# Fitting a helical minibinder to a bacterial methyltransferase

The patch of bacterial methyltransferase covered by this binder has two parts. One is the side of a helix, where small and hydrophobic side chains sit between charged ones. The other is a cluster of loops rich in aspartate, glutamate and proline. A 90-residue minibinder lays a helix against each.

Target sequence: MGPCTDELHGRLLRILAESTKAKNVVEIGTGNGYSALWLCLGLKSTGGKLVTHEIDHEQVVLARANFKRAGVENLVTVVEGDAHRTVAQLKEPIDILFMDAEEGNLDYLNQLLPLVRPGGLILADNMRKPKPDPRFIKAITTNPNLETIFLNMQSTGISLTVKKD

Starting binder: MTKEEKEELIKEYIILLRLKKRKKEEIAELLKKLKKTKDEDEKDSIERKIYKKKRRLGRMSGSQEQEFKNFLKNEFSAEELDKILSKYMG

The two are predicted to dock like this:
Amino acid sequence: MGPCTDELHGRLLRILAESTKAKNVVEIGTGNGYSALWLCLGLKSTGGKLVTHEIDHEQVVLARANFKRAGVENLVTVVEGDAHRTVAQLKEPIDILFMDAEEGNLDYLNQLLPLVRPGGLILADNMRKPKPDPRFIKAITTNPNLETIFLNMQSTGISLTVKKD
Amino acid sequence: MTKEEKEELIKEYIILLRLKKRKKEEIAELLKKLKKTKDEDEKDSIERKIYKKKRRLGRMSGSQEQEFKNFLKNEFSAEELDKILSKYMG
């Protein structure tokens, strides 16, 4: 995977945060904070905030440092821990849910879909390469309350889903 | 840069190096597990984990790492840097 893929996905995330006027964004899988930085660029204009979950302590340390260096630490909260547990603490309606964890997209979808507001967006990274979990694909393509498109973008791919109701 | 800012950058770089080493080890273990796995669904799951870990490793080897390296070359000799890294990396 090259820098072109990360930038394309990041620009999409920024565009969606801005255009939907997102106030509450949740990310699963912070990594070093690259995607979160793009989301925060959008959230600067909306006045929204990001809650991002990361299990790996060393990734959390680097991500927080990157957010501080970029001047966005007041827009983003990093929650360290196993996201299966830490997402249980979320109570606010979600405007955008971005799934970029190493595994578990279906579990997180099941846990978080009730919190995604009507008209809210759900995105999942790596929906072209590697082969995505077919159970997750089925979940986002056969639920009548979800409308999904898969964006090739000449990248690893990303799914874009809206929750209708 | 202040002395405190320089020290913080060194700490961040050491954390980056430890994380890179650990991710490489995790990938190696997953590759061993993949060779022993017969179930096709489980193989696909392991391959997704490997791919994602490789993507994250690639991000760490990009411009951020190069910026750290350039800073450290400007502040330390090669011998000083090797001594510092050996101390903290074991």

At the outset, the binder's first helix runs along target residues E58, V61, L62, A65 and R69. Its second helix presents arginines and lysines to the target's D100, E102, E103 and D125. All structures and changes in binding described here come from computation, not experiment. Each candidate is made from the current lead and compared with it.

## Candidate 1: E67->I

E67->I is predicted to be neutral. Neither the glutamate nor the isoleucine makes steady contact with the target, which may explain the indifference. The binder's R59 picks up a salt bridge to target D100, but the starting design remains the current lead.

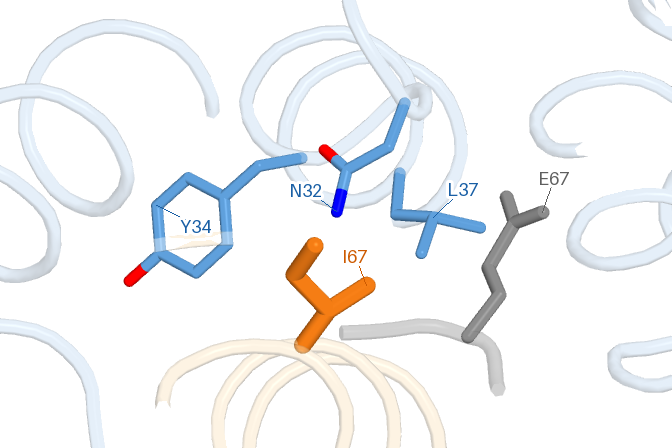
E67->I near target N32, Y34 and L37, with the old binder laid onto the new pose, the old side chain gray, the new one orange and target residues blue. These views use one predicted model apiece and draw its polar contacts as dashes; the discussion ignores those that don't recur across predictions.

## Candidate 2: L9->Y/R56->T

With L9->Y/R56->T, predicted affinity holds about level. Position 9 only grazes target R69 either way. Threonine gives up R56's salt bridge to target E102 and its hydrogen bond to the D100 backbone, and binder R55 loses its links to target D125 and N126. The contacts do not explain why these losses cost so little, and the pair is not kept.

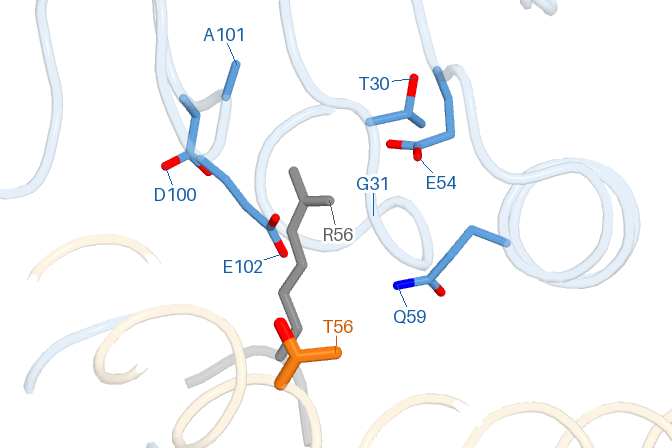
R56->T with target residues including Q59, D100 and E102.

## Candidate 3: E12->R/R22->D

Predicted affinity falls sharply with E12->R/R22->D. In the current lead, E12 pairs with target R69, and R22 with target D56 and E58. Both substitutions reverse a charge, so repulsion is a plausible cause. The model cannot place this candidate reliably, however, and the blame cannot be divided.

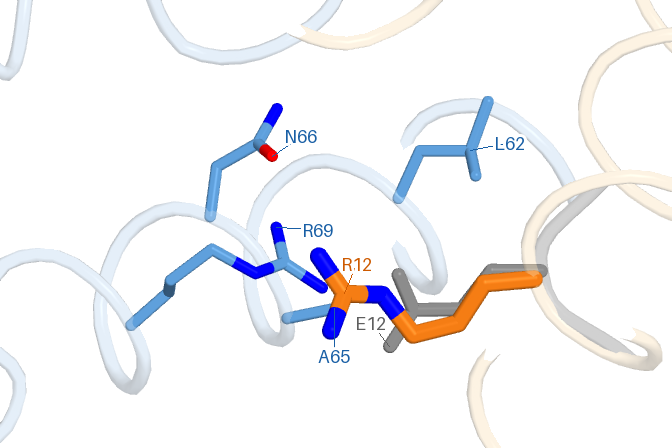
E12->R laid onto the earlier design's pose, near target L62, A65 and R69.

## Candidate 4: E12->D/L19->R

E12->D/L19->R is predicted to be severely damaging, and again no dependable binding mode emerges. Aspartate keeps E12's charge but may be too short to reach target R69. Arginine puts a long, charged side chain where L19 rested against target Q59. Either could be responsible.

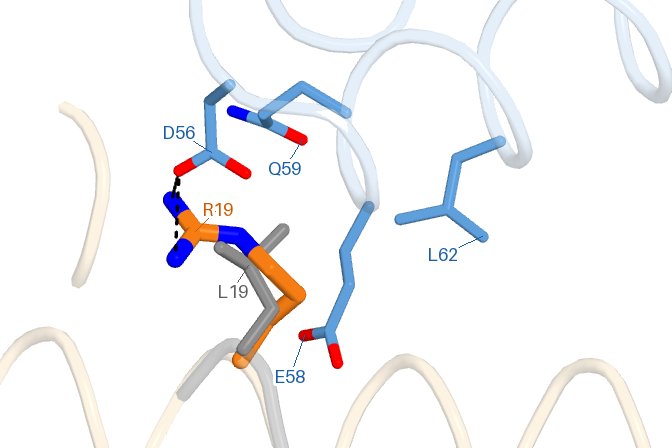
L19->R with target D56, E58, Q59 and L62.

## Candidate 5: K49->L

Predicted affinity rises with K49->L. The lysine formed a salt bridge with target E103, whereas leucine lies against both E102 and E103. An exposed salt bridge often gains little over contact with water, so covering the glutamates' carbon atoms may be worth more. Binder E12 also settles against target L62, and R56 against E102, although binder E26 comes close to the like-charged E102. This becomes the current lead.

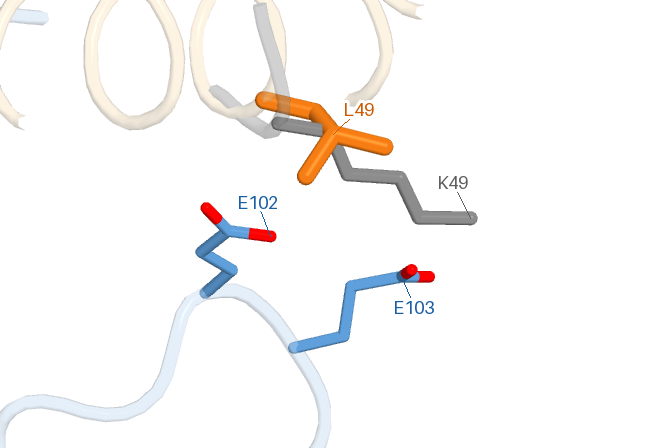
K49->L with target E102 and E103.

## Candidate 6: E12->K/R59->T

For E12->K/R59->T, predicted affinity is lower. Lysine still touches target L62 but cannot pair with R69, and threonine scarcely reaches target D6, the former partner of R59. Losing a salt bridge on each helix probably contributes, though the separate costs are unknown.

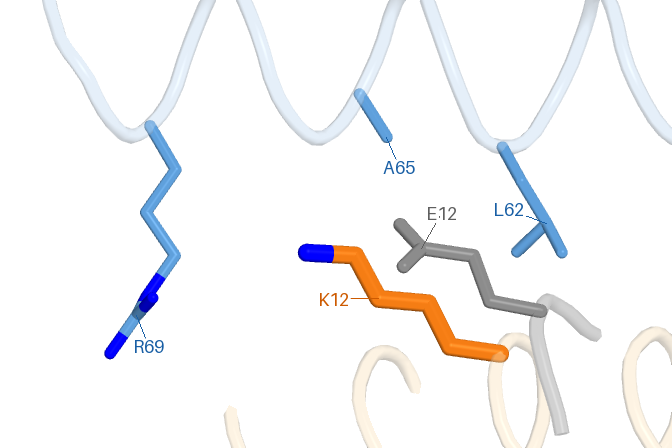
E12->K with target L62, A65 and R69.

## Candidate 7: E12->L

On its own, E12->L is predicted to be strongly deleterious. Leucine rests on target A65, giving up the glutamate's contact with L62 and its salt bridge to R69. The binder also shifts: its L16 leaves target L62, and its R55 loses a hydrogen bond to target T156. Position 12 seems to help set how the whole binder sits.

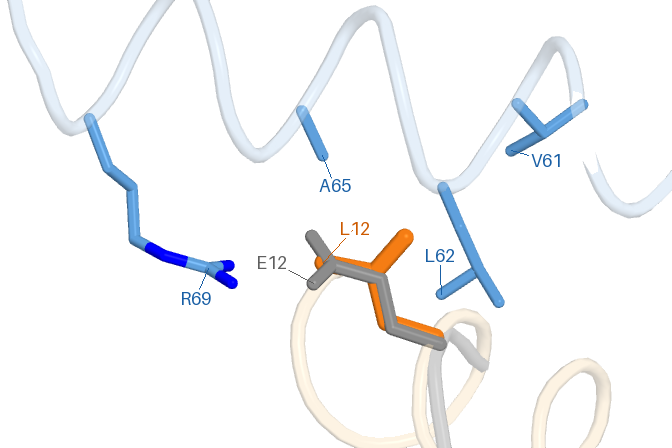
E12->L with target V61, L62, A65 and R69.

## Candidate 8: E12->Y

E12->Y is predicted to be tolerated, with no clear gain. Tyrosine also gives up the salt bridge to target R69, but it spreads across V61, L62 and A65. That broader packing may compensate in a way leucine's cannot, so a negative charge is apparently not essential here. The current lead keeps E12.

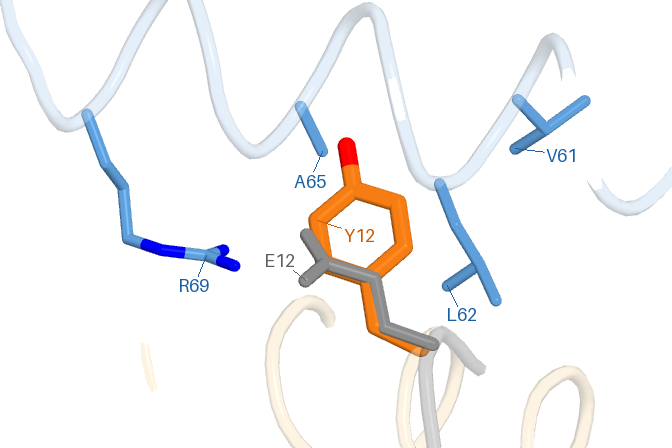
E12->Y with target V61, L62, A65 and R69.

## Candidate 9: I15->M/K53->H

I15->M/K53->H brings a large drop in predicted affinity. Methionine keeps isoleucine's contacts with target E58 and V61 but misses L62. Histidine replaces K53's salt bridge to target E102 with a hydrogen bond. A looser fit and weaker charge attraction could both matter, but neither substitution is tested alone.

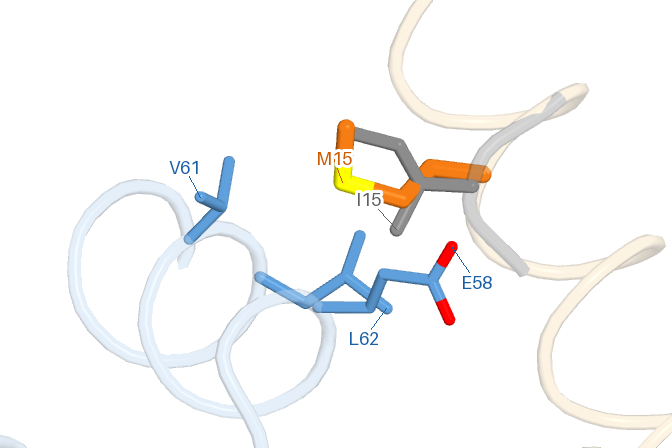
I15->M with target E58, V61 and L62.

## Candidate 10: R18->Y

Predicted affinity is far lower with R18->Y. The arginine forms a salt bridge with target E58, which a neutral aromatic ring cannot reproduce. That loss is a likely cause, but the modelled placement is too uncertain to show what the tyrosine does.

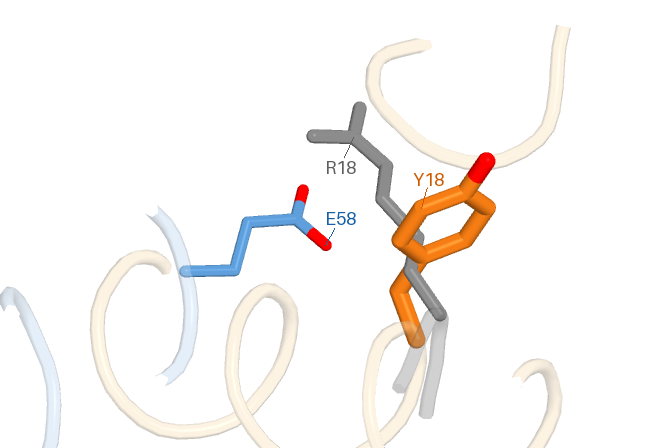
R18->Y laid onto the earlier design's pose, beside target E58.

## Candidate 11: L19->A/K23->Y

L19->A/K23->Y is predicted to be beneficial. Leucine touched target E58, Q59 and L62, while alanine touches only E58. Tyrosine exchanges K23's salt bridge to target E102 for a hydrogen bond. On the second helix, binder K52 and R59 gain salt bridges to target D100.

The substitutions are one helical turn apart, so trimming one side chain may make room for the other, or let the binder settle differently. Both enter the current lead and share the credit.

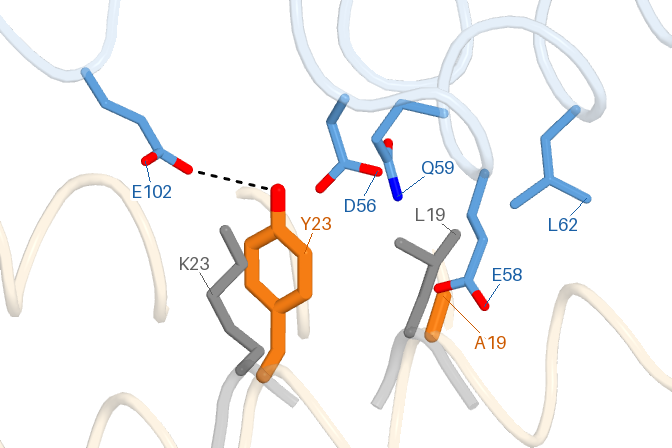
L19->A/K23->Y with target D56, E58, Q59, L62 and E102.

## Candidate 12: R48->H

R48->H leaves predicted affinity essentially unchanged. Arginine lies along target P130, P132 and D133 and hydrogen bonds to the K131 backbone. Histidine lies against N126 and P132 and bonds to the P130 backbone instead. This loop appears to accept either way of combining packing with a backbone hydrogen bond, and R48 stays.

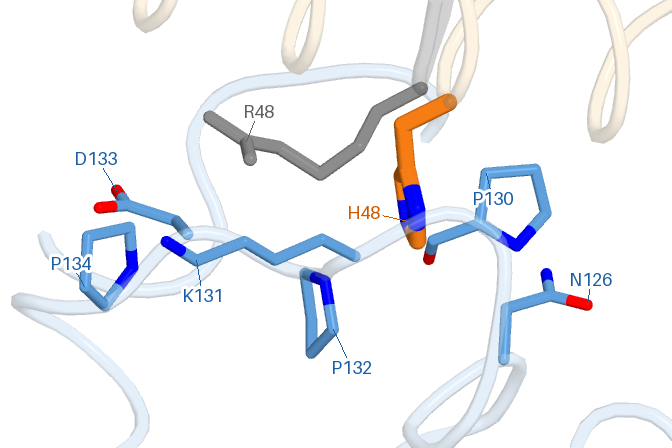
R48->H with target N126 and the loop from P130 to P134.

## Candidate 13: I15->V/K52->F

Predicted affinity is higher with I15->V/K52->F. Valine preserves isoleucine's contacts with target E58, V61 and L62. Phenylalanine gives up K52's salt bridge to target D100 and its hydrogen bond to the A101 backbone, but nestles among D100, A101, E102, N126 and P130. Binder R48 now bonds to the backbone of target E102, N126 and P130, while binder Y23 lets go of E102.

A flat ring could suit the carbon surfaces of these polar loops, though valine's share of the gain is unknown. Both substitutions join the current lead.

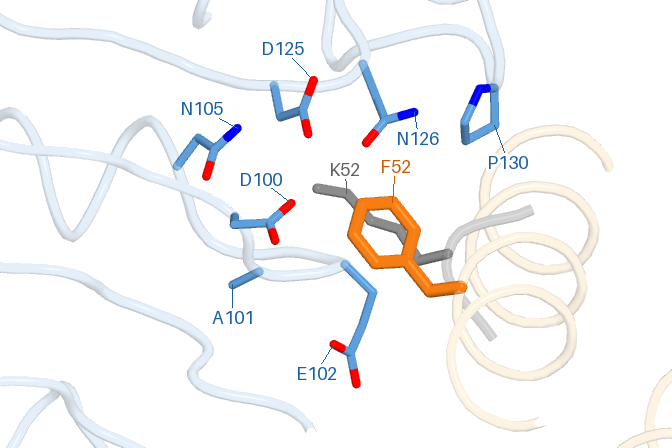
K52->F with target residues including D100, A101, E102, N126 and P130.

## Candidate 14: Q64->S

Q64->S sends predicted affinity steeply down. In the current lead, Q64 hydrogen bonds to target N32, N66 and the L62 backbone, and also rests against L62 and N66. Serine holds none of these contacts. It is polar too, but presumably lacks the reach of glutamine, whose amide can both donate and accept hydrogen bonds.

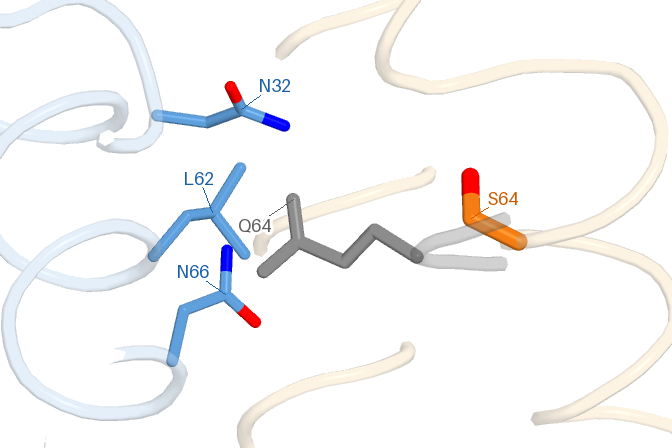
Q64->S with target N32, L62 and N66.

## Candidate 15: K53->R/Q64->S

K53->R/Q64->S is predicted to be highly damaging. K53 has no lasting target contact in the current lead, and arginine adds a salt bridge to target E102. Serine again loses Q64's network, and binder E12 and L16 slip off target A65 and L62. The added charge pairing does not appear to make up for the missing glutamine.

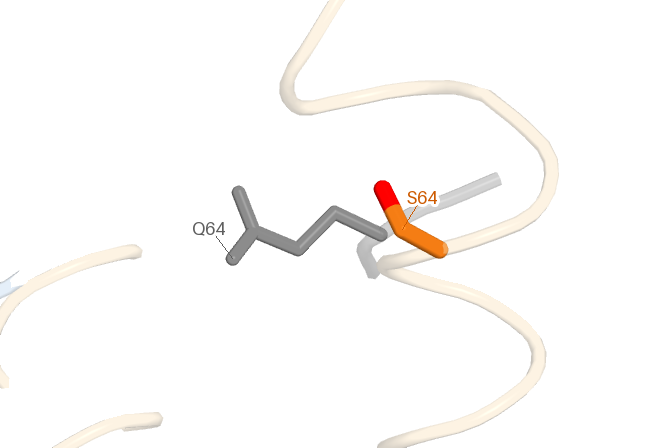
Q64->S with the old binder laid onto the new pose and no target residue near enough to draw.

## Candidate 16: L16->P/R55->N

With L16->P/R55->N, predicted affinity falls a long way. Proline still touches target L62, as leucine did, but it lacks a backbone NH and tends to distort helices. Asparagine retains nothing of R55's salt bridges to target D100 and D125 or its hydrogen bond to N126. Either change could account for the result.

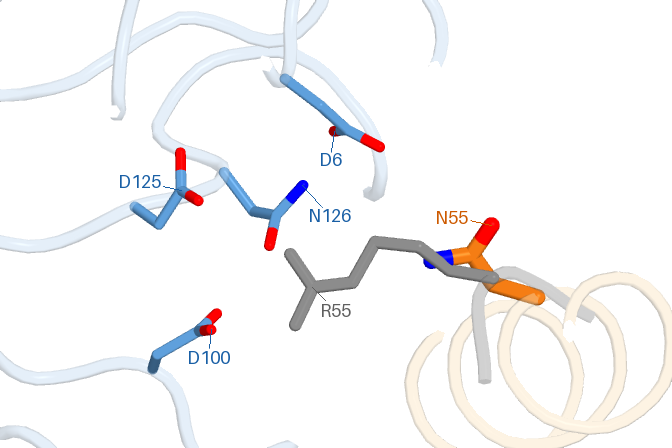
R55->N with target D6, D100, D125 and N126.

## Candidate 17: L9->E/Q64->D

L9->E/Q64->D is predicted to be very deleterious. Position 9 still only brushes target R69, while aspartate, like serine, loses Q64's contacts with target N32, L62 and N66. The binder shifts, and its F52 comes away from target A101. The shorter side chain at 64 is the likelier cause, although L9->E may contribute.

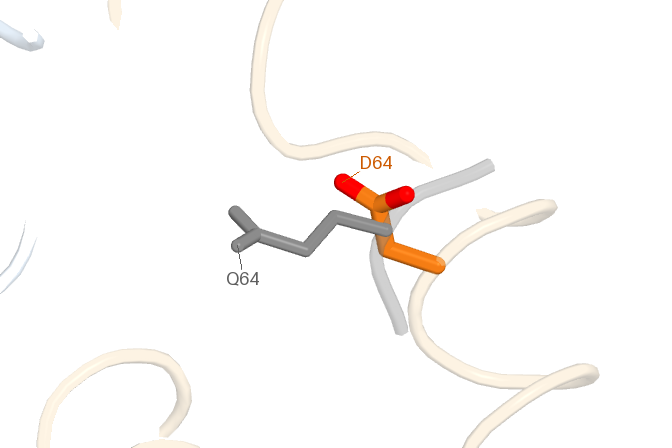
Q64->D with the old binder laid onto the new pose and no target residue near enough to draw.

## The resulting design

The best design is candidate 13, which carries I15->V/L19->A/K23->Y/K49->L/K52->F. Its predicted affinity is far higher than the starting binder's, and its interface is modelled with confidence.

Final binder: MTKEEKEELIKEYIVLLRAKKRYKEEIAELLKKLKKTKDEDEKDSIERLIYFKKRRLGRMSGSQEQEFKNFLKNEFSAEELDKILSKYMG

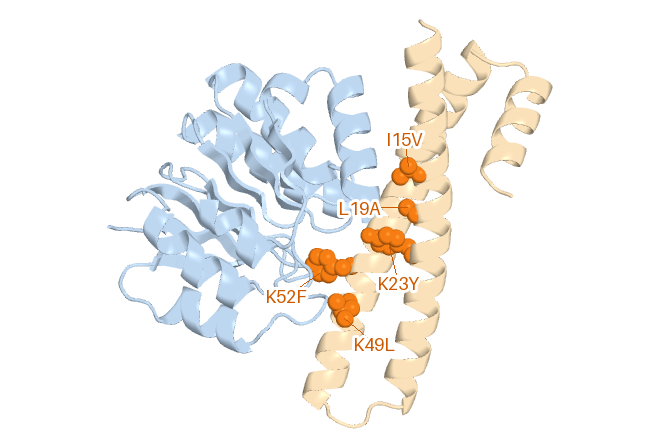
The whole final complex, with the target pale blue, the binder pale orange and the side chains that differ from the start as orange spheres.

## What this target wants from a binder

Along the target's helix, the predictions favor compact hydrophobic side chains: binder V15 and L16 against L62, and A19 combined with Y23 near E58 and Q59. Charged partners border them, with binder E12 pairing with target K68 and R69, and R22 with D56 and E58. Tyrosine is tolerated at 12. R18 is worth retaining, even though its salt bridge is not a steady feature of the final model.

In the acidic loops, the predictions favor a mix of packing and charge. Leucine at binder position 49 and phenylalanine at 52, the latter tested only with V15, cover the surface around target E102. Binder R48 reaches the loop backbone, R55 pairs with target D100 and D125, and R59 with D6. Farther along, position 64 calls for glutamine's long amide to link target N32, L62 and N66.

The predictions argue most directly against leucine at 12, tyrosine at 18 and a short side chain at 64. Charge reversals at 12 and 22, arginine at 19, methionine at 15, histidine at 53, proline at 16 and short replacements for R55 or R59 also warrant caution, though each fares poorly only as part of a pair.